# Tuning a minibinder against a VapC ribonuclease

The target was a PIN domain ribonuclease of the VapC toxin family, from a Bryobacterales bacterium.

Target sequence: MVAVDTNVLVRFLVDDDPDQSRAARALFASEAVWIPKTVILETNWVLCSLFGLTDVEVARALSRLLSVENVQIEDSTAVGDALALVERGMELADALHLLSRPRDARFVSFDKQLVRRARRAGADRVEELR

Starting binder, 75 residues: QRRRRRSASDDLIEVIIIVLEIQLRILERRAARNPDGPAGAARVEQIRALLADVRENGDPSLEEFEEFLDRYARQ

Predicted starting complex, target first:
């Protein structure tokens, strides 16, 4: 089993350095790979900010990683649920914070748009702090 | 659930699909910025055709896929 950083995952997904990208894909094809959830979050930022992909496009791509048998993602249930909330209009960071909370915790934010998007996506116990 | 045994070729096919979808979206965005680039449109169509073929038939080798990326997906 190997753990990977953000650059390895980005090289796996994007072909912008051919030797490193080929090496990363060969690694994913031949090894059991473990990915930190913070690497998932950073990879989302890289793909959106540097490669111009939409949040939904990135969420779909990252969700397919959850289906690959030799790939394990830290806190995979919360990450998978967070990626599903992105497809319903949340930002990944907000969705991941929300899904990482203890069971029955209220989630509070000053951000009215976060609260509105979370409720519209079907999340409960999400509240504006006034 | 996900603990069913899968062949190495099934995992490789998922890897190829993920990468092709990312490359397709990147190239589509580049083509949208420069719509007068006919080489960009041709490459978008080549990747769409390969993605459709992989989804239907599921059998490119990793070497064939990397060779395709070397020639058509990068710029």
């Amino acid at each position: 089993m190997v753990a990977v950083d953000t650059n390895v995952l980005v090289r796996f997904l994007v072909d912008d350095d051919p030797d490193q990208s080929r090496a990363a894909r060969a690694l994913f094809a031949s090894e059991a790979v473990w990915i930190p959830k913070t690497v998932i979050l950073e990879t989302n930022w890289v793909l959106c900010s540097l490669f111009g992909l939409t949040d939904v496009e990135v969420a779909r791509a990252l969700s397919r990683l959850l289906s690959v048998e030799n790939v394990q993602i830290e806190d995979s249930t919360a990450v998978g649920d967070a990626l599903a909330l992105v497809e319903r209009g949340m930002e990944l960071a907000d969705a991941l914070h929300l899904l990482s909370r203890p069971r029955d915790a209220r989630f509070v934010s000053f951000d009215k748009q976060l609260v509105r998007r979370a409720r519209r996506a079907g999340a409960d116990r999400v509240e504006e702090l006034r | 659930q996900r603990r069913r045994r899968r062949s190495a070729s099934d995992d490789l096919i998922e890897v190829i699909i993920i990468v092709l979808e990312i490359q397709l979206r990147i190239l589509e965005r580049r083509a949208a910025r420069n719509p007068d680039g006919p080489a960009g449109a041709a490459r978008v169509e080549q990747i769409r055709a390969l993605l459709a073929d992989v989804r239907e038939n599921g059998d490119p080798s990793l070497e064939e896929f990397e060779e395709f990326l070397d020639r058509y997906a990068r710029q």

The site combines a hydrophobic stretch (target F12, V14, F51, L53, L65 and V68) with charged residues (target D15, R22, R25, E57, R64 and E69). The binder's first helix lay along the hydrophobic stretch, while its third helix faced target D15, R22 and R25.

Every structure and outcome here was computed, and no affinity was measured. Each mutant was compared with its parent, the best design up to that point. Residues belong to the binder unless marked as the target's.

## 1. R29K

With R29K installed, the binder was predicted to match its parent. R29, on the first helix, had lain against target G52 and L53, hydrogen-bonded to the G52 backbone and formed a salt bridge with target E57. Lysine kept the charge but held no steady contact, while I26 picked up target L53. The arginine's contacts seemed dispensable.

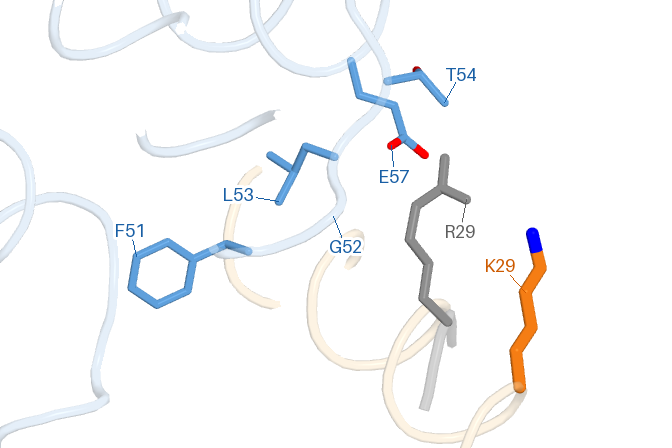
R29K beside target G52, L53 and E57, with the old side chain in gray, the new one in orange and target residues in blue. The close-ups each come from a single predicted structure, whose polar contacts are dashed; the text follows the consensus of the predictions, so the two can differ.

## 2. R29K, E66M, R74A

The R29K, E66M, R74A mutant showed reduced predicted binding, and could not be placed reliably on the target. On the third helix, E66 had paired with target R25 and leaned on target R22, while R74 had paired with target D15 and touched target P18. Neither methionine nor alanine can form a salt bridge, which may have loosened this helix.

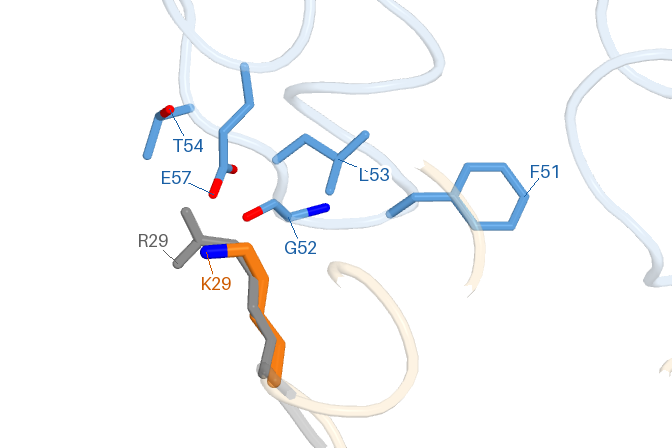
R29K with target F51, G52, L53 and E57.

## 3. R2T, R29K

Predicted binding after R2T and R29K was on par with the parent's. Position 2, in the N-terminal loop, stayed clear of the target with either side chain. This time K29 kept the hydrogen bond to target G52 and the packing against G52 and L53, though it missed the salt bridge.

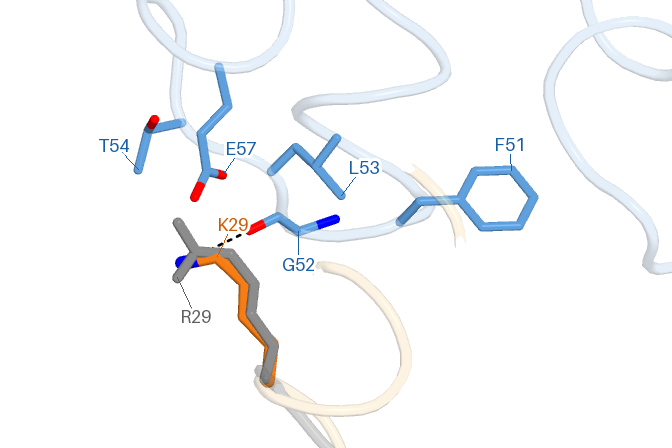
R29K near target G52, L53 and E57.

## 4. R29K, R74A

In terms of predicted binding, R29K with R74A was neither a gain nor a loss. K29 paired with target E57, and A74 gave up target D15 and P18 at no apparent cost. Mutant 2 differed from this one only by E66M, which singles out that mutation as the damaging one in this background.

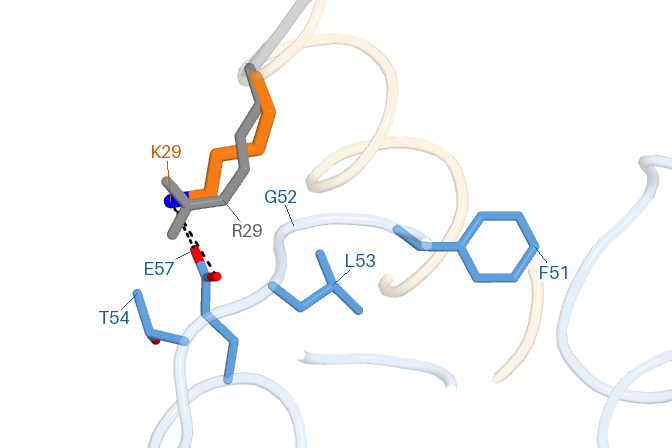
R29K alongside target L53, T54 and E57.

## 5. I22V, R29K, L69V

I22V, R29K and L69V together had no net effect on predicted binding. In the middle of the first helix, the smaller V22 touched target L13 instead of L53 and A61, and I26 gained target L53. K29 paired with target E57, and V69 rested on target D15 as leucine had. The packing was mostly redistributed.

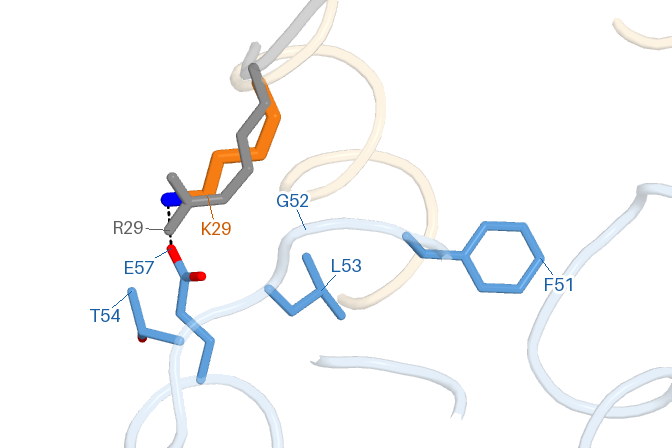
R29K and target G52, L53 and E57.

## 6. E66F, L69I

With E66F and L69I installed, the model gave an inferior binder with no dependable pose. Phenylalanine replaced the acid facing target R22 and R25, and isoleucine reshaped the side chain against target D15. Given E66M, the lost charge was the likelier cause, though L69I could have contributed.

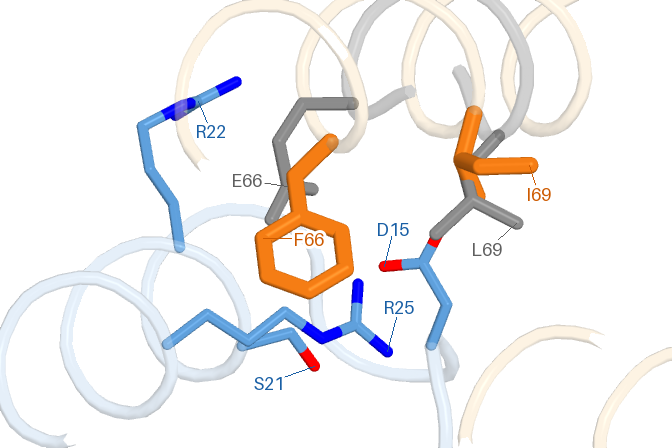
E66F and L69I with target D15, R22 and R25.

## 7. E14Q, Q23M, E66R

The E14Q, Q23M, E66R mutant showed sharply reduced predicted binding, and its position on the target was uncertain. E14Q neutralized a salt-bridge partner of target R64, Q23M put a nonpolar group by target D15, and E66R set a positive charge opposite target R22 and R25. Poor charge matching is a plausible explanation, but the blame cannot be divided.

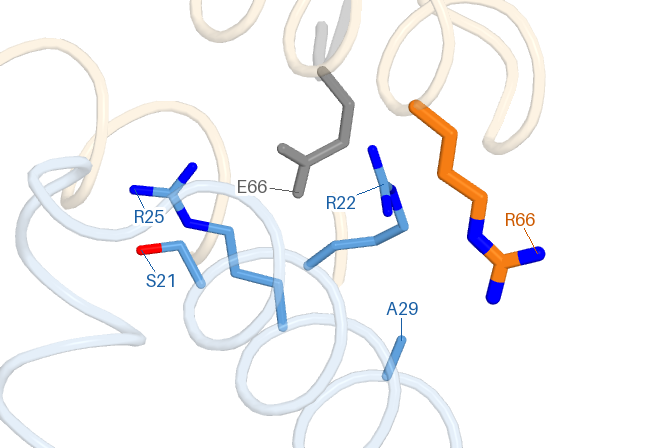
E66R with target S21, R22 and R25.

## 8. V19E, R29S, E66D

Predicted binding after V19E, R29S and E66D was worse than the parent's, with no trustworthy complex to inspect. V19 had packed against target R25, and glutamate introduced a charge near target F12 and L13. Serine was probably too short to reach target E57. Aspartate kept the charge of E66 with less reach. Any of these could have mattered.

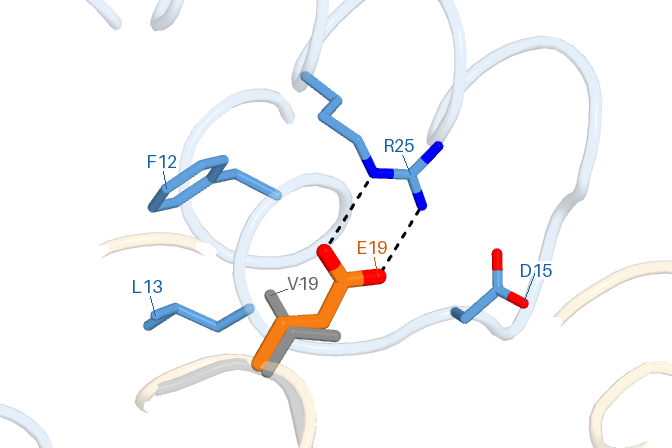
V19E among target F12, L13, D15 and R25.

## 9. V15L

In terms of predicted binding, V15L was an improvement. Valine, on the first helix, had touched only target F12. Leucine kept that contact and extended to target F28 and V68, apparently filling hydrophobic space that the shorter side chain had left open. This mutant became the parent.

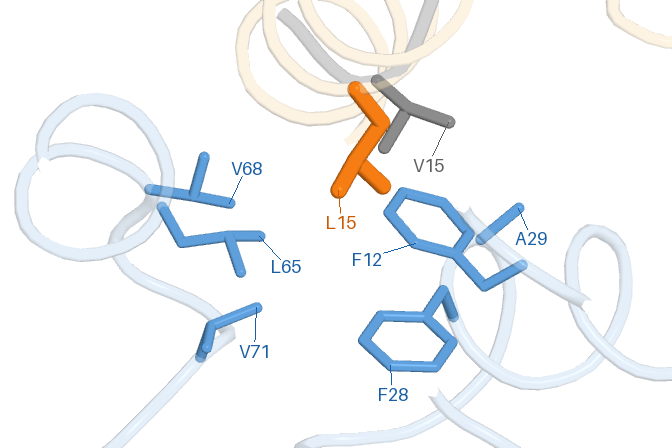
V15L among target F12, F28, L65 and V68.

## 10. I22V, R29K

I22V and R29K together enhanced predicted binding. V22 kept target L13 but let go of L53 and A61. K29 retained the packing and the salt bridge with target E57, without the hydrogen bond to target G52, and binder R25 lost its own bridge to E57.

These losses do not explain a gain. The pair had been neutral in mutant 5, with L69V and without L15, so context may matter. Both mutations were carried forward.

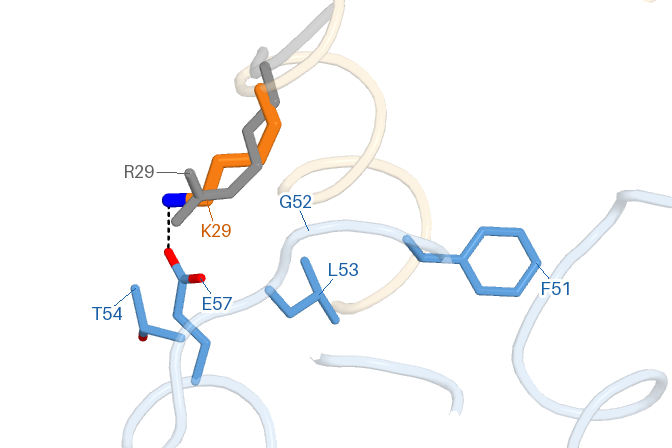
R29K against target G52, L53 and E57.

## 11. V19L

With V19L installed, the binder was predicted to be far inferior. Valine had packed against target F12 and R25, and leucine kept both while adding target L13. The contacts alone do not account for the drop. Leucine branches farther from the backbone than valine, and that shape may fit poorly here.

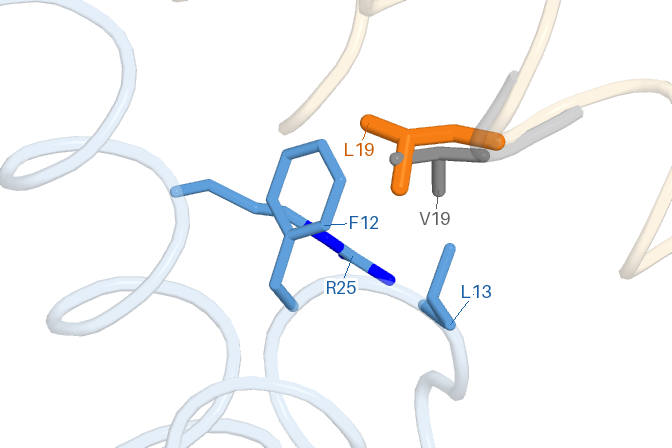
V19L with target F12, L13 and R25.

## 12. V19L, I26V

The V19L, I26V mutant showed greatly reduced predicted binding. L19 touched target F12 and R25, as valine had. Farther along the helix, I26 had spanned target V14, F51 and L53, but V26 reached only F51. Binder R25 regained its bridge to target E57. Since V19L alone was already so costly, the effect of I26V remained unclear.

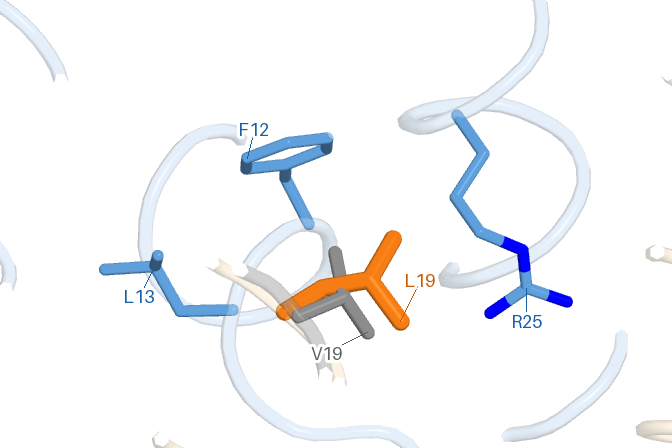
V19L beside target F12, L13 and R25.

## 13. V19I, Y72L

Predicted binding after V19I and Y72L was better than the parent's. I19 kept target F12 and R25, and L69 now packed on target R25 too. Position 72, on the third helix, made no steady contact before or after.

Isoleucine shares valine's beta branch while adding bulk, which may be why it suited this spot when leucine did not. Y72L could also have helped indirectly, and both were kept.

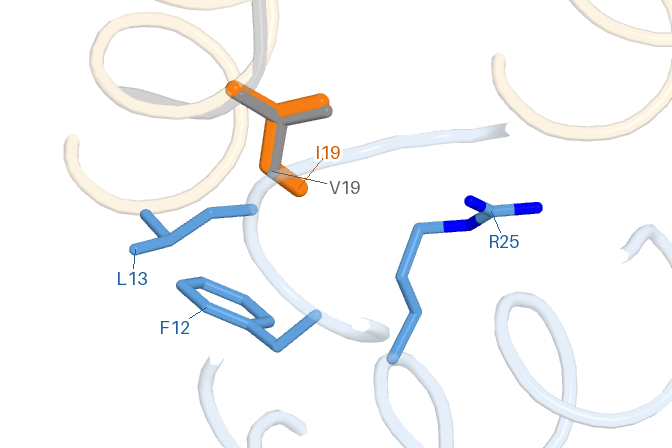
V19I next to target F12, L13 and R25.

## 14. I18F, L69I

In terms of predicted binding, I18F with L69I was a large step backward. I18 had sat against target R64 and L65, whereas F18 lay on target L13, L53 and A61 in a shifted pose. D11 moved from target V68 to R64 and S67, and L15 lost target F28 and V68. I69 still touched target R25. The ring was probably too bulky for the original seat, though it was not tested alone.

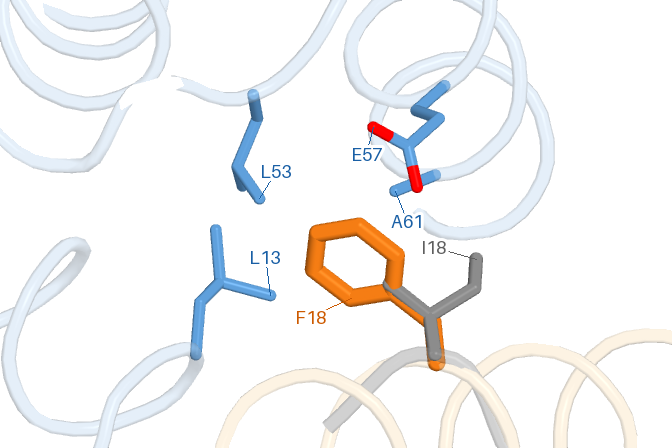
I18F with target L13, L53 and A61, the old binder laid onto the new pose.

## 15. Q23G, R25L

Q23G and R25L together had no net effect on predicted binding. Glycine gave up the packing and backbone hydrogen bond that Q23 had made with target D15. L25 stayed against target E57 and added target L53, which I26 lost, while D11 gained target E69. These shifts may have offset one another, or each may have mattered little.

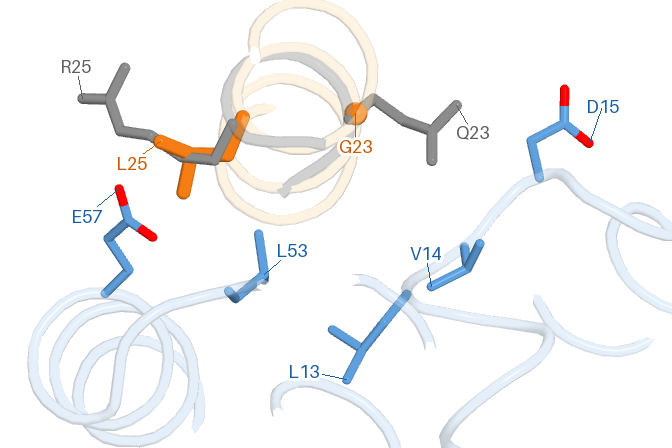
R25L and Q23G with target D15, L53 and E57.

## 16. R25Q, I26T

With R25Q and I26T installed, the binder was predicted to be inferior. Q25 touched target L53 and E57, much as L25 had. T26 kept target F51 and L53 but lost V14, and Q23 lost its hydrogen bond to target D15. A smaller, polar side chain in the hydrophobic patch at position 26 seems the likelier culprit, although it was not isolated.

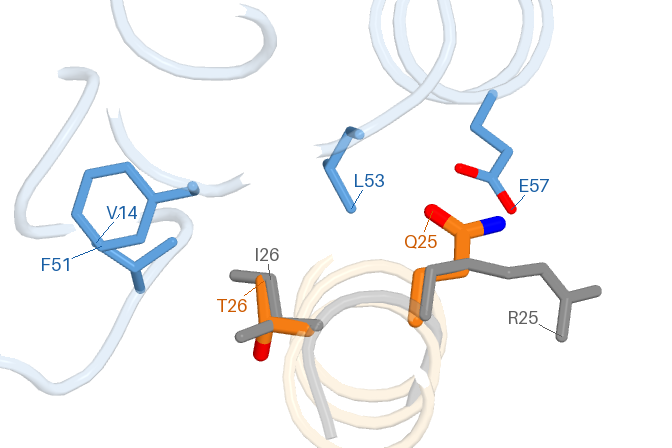
I26T and R25Q with target V14, F51, L53 and E57.

## 17. E66L, D70M

The E66L, D70M mutant showed much weaker predicted binding, and no convincing pose emerged. In the parent, E66 had formed salt bridges with target R22 and R25, and D70 with target R22. Nonpolar replacements presumably left these arginines without acidic partners on the third helix.

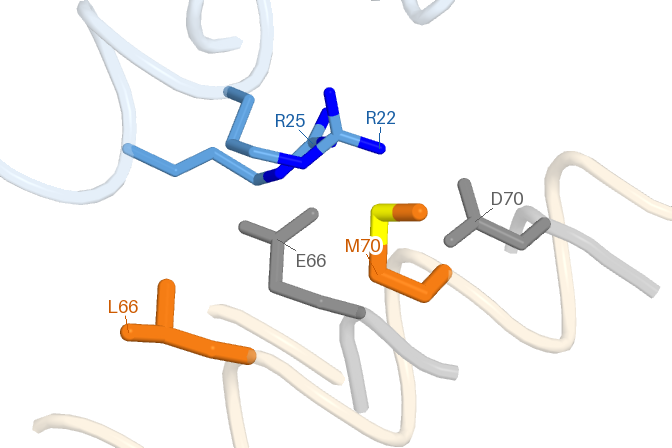
E66L and D70M with target R22 and R25, the mutant laid onto the earlier design's pose.

## 18. D11I, F65Y, A73S

Predicted binding after D11I, F65Y and A73S was better than the parent's. D11, early in the first helix, had touched target V68 but sat near the like charge of target E69. Isoleucine removed that charge and packed against target E69 and N70. Y65 kept the packing of F65 on target R25, added a hydrogen bond to its backbone and reached target A29. S73 only grazed target P18.

L12 and L15 also gained target A29, and I18 gained target F12, while E66 let go of target R22 and Q23 lost its bond to the target D15 backbone. Relieved repulsion and the tyrosine's hydrogen bond are both plausible reasons for the gain. All three mutations were kept.

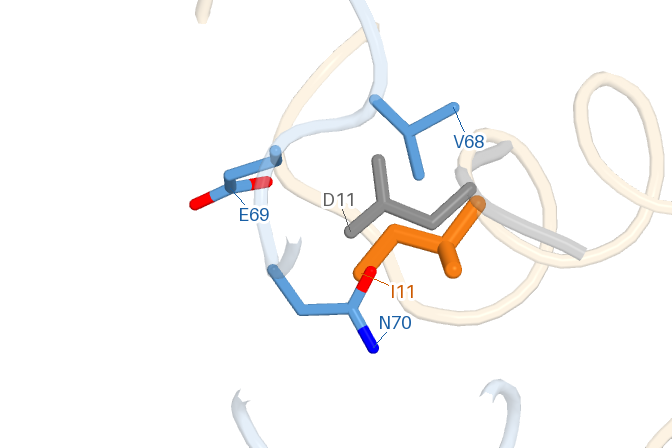
D11I beside target V68, E69 and N70.

## The resulting design

Mutant 18 was the best overall, carrying D11I, V15L, V19I, I22V, R29K, F65Y, Y72L and A73S. It was predicted to bind far better than the starting design, with a confidently modelled interface.

Final sequence: QRRRRRSASDILIELIIIILEVQLRILEKRAARNPDGPAGAARVEQIRALLADVRENGDPSLEEYEEFLDRLSRQ

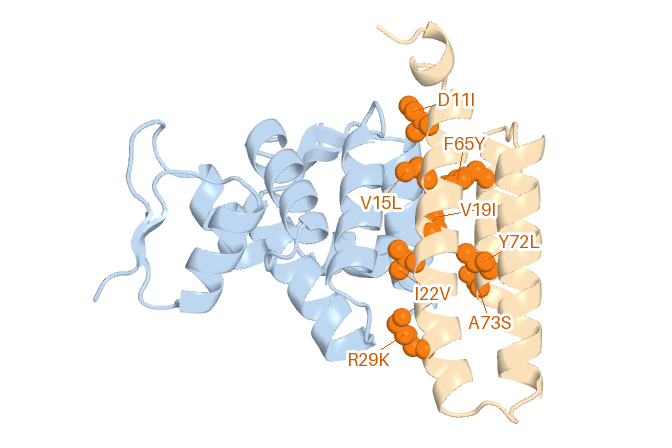
The final complex, with the target in pale blue, the binder in pale orange and the changed side chains as orange spheres.

## What this target wants

The predictions favor a well-fitted aliphatic face on the first helix. Leucine at 15, reaching target F12, F28 and V68, was the only gain traced to a single mutation. I18 sits on target F12, R64 and L65, a beta-branched residue at 19 on target F12 and R25, V22 on target L13, and I26 on target V14, F51 and L53.

Around this core they favor matched charges: E14 and E21 at target R64, K29 at target E57, and D70 at target R22. Glutamate at 66 is worth keeping, since every mutant that replaced it fared worse, even though it held no steady contact in the final model. Uncharged I11 by target E69 and Y65 on the target R25 backbone were favored as part of a group. Positions 2, 23, 25 and 74 tolerated the changes seen in the neutral mutants.

The predictions argue most clearly against leucine at 19 and stripping the acids from the third helix. On evidence from combined mutations only, they also discourage an aromatic ring at 18 and a smaller or polar residue at 26.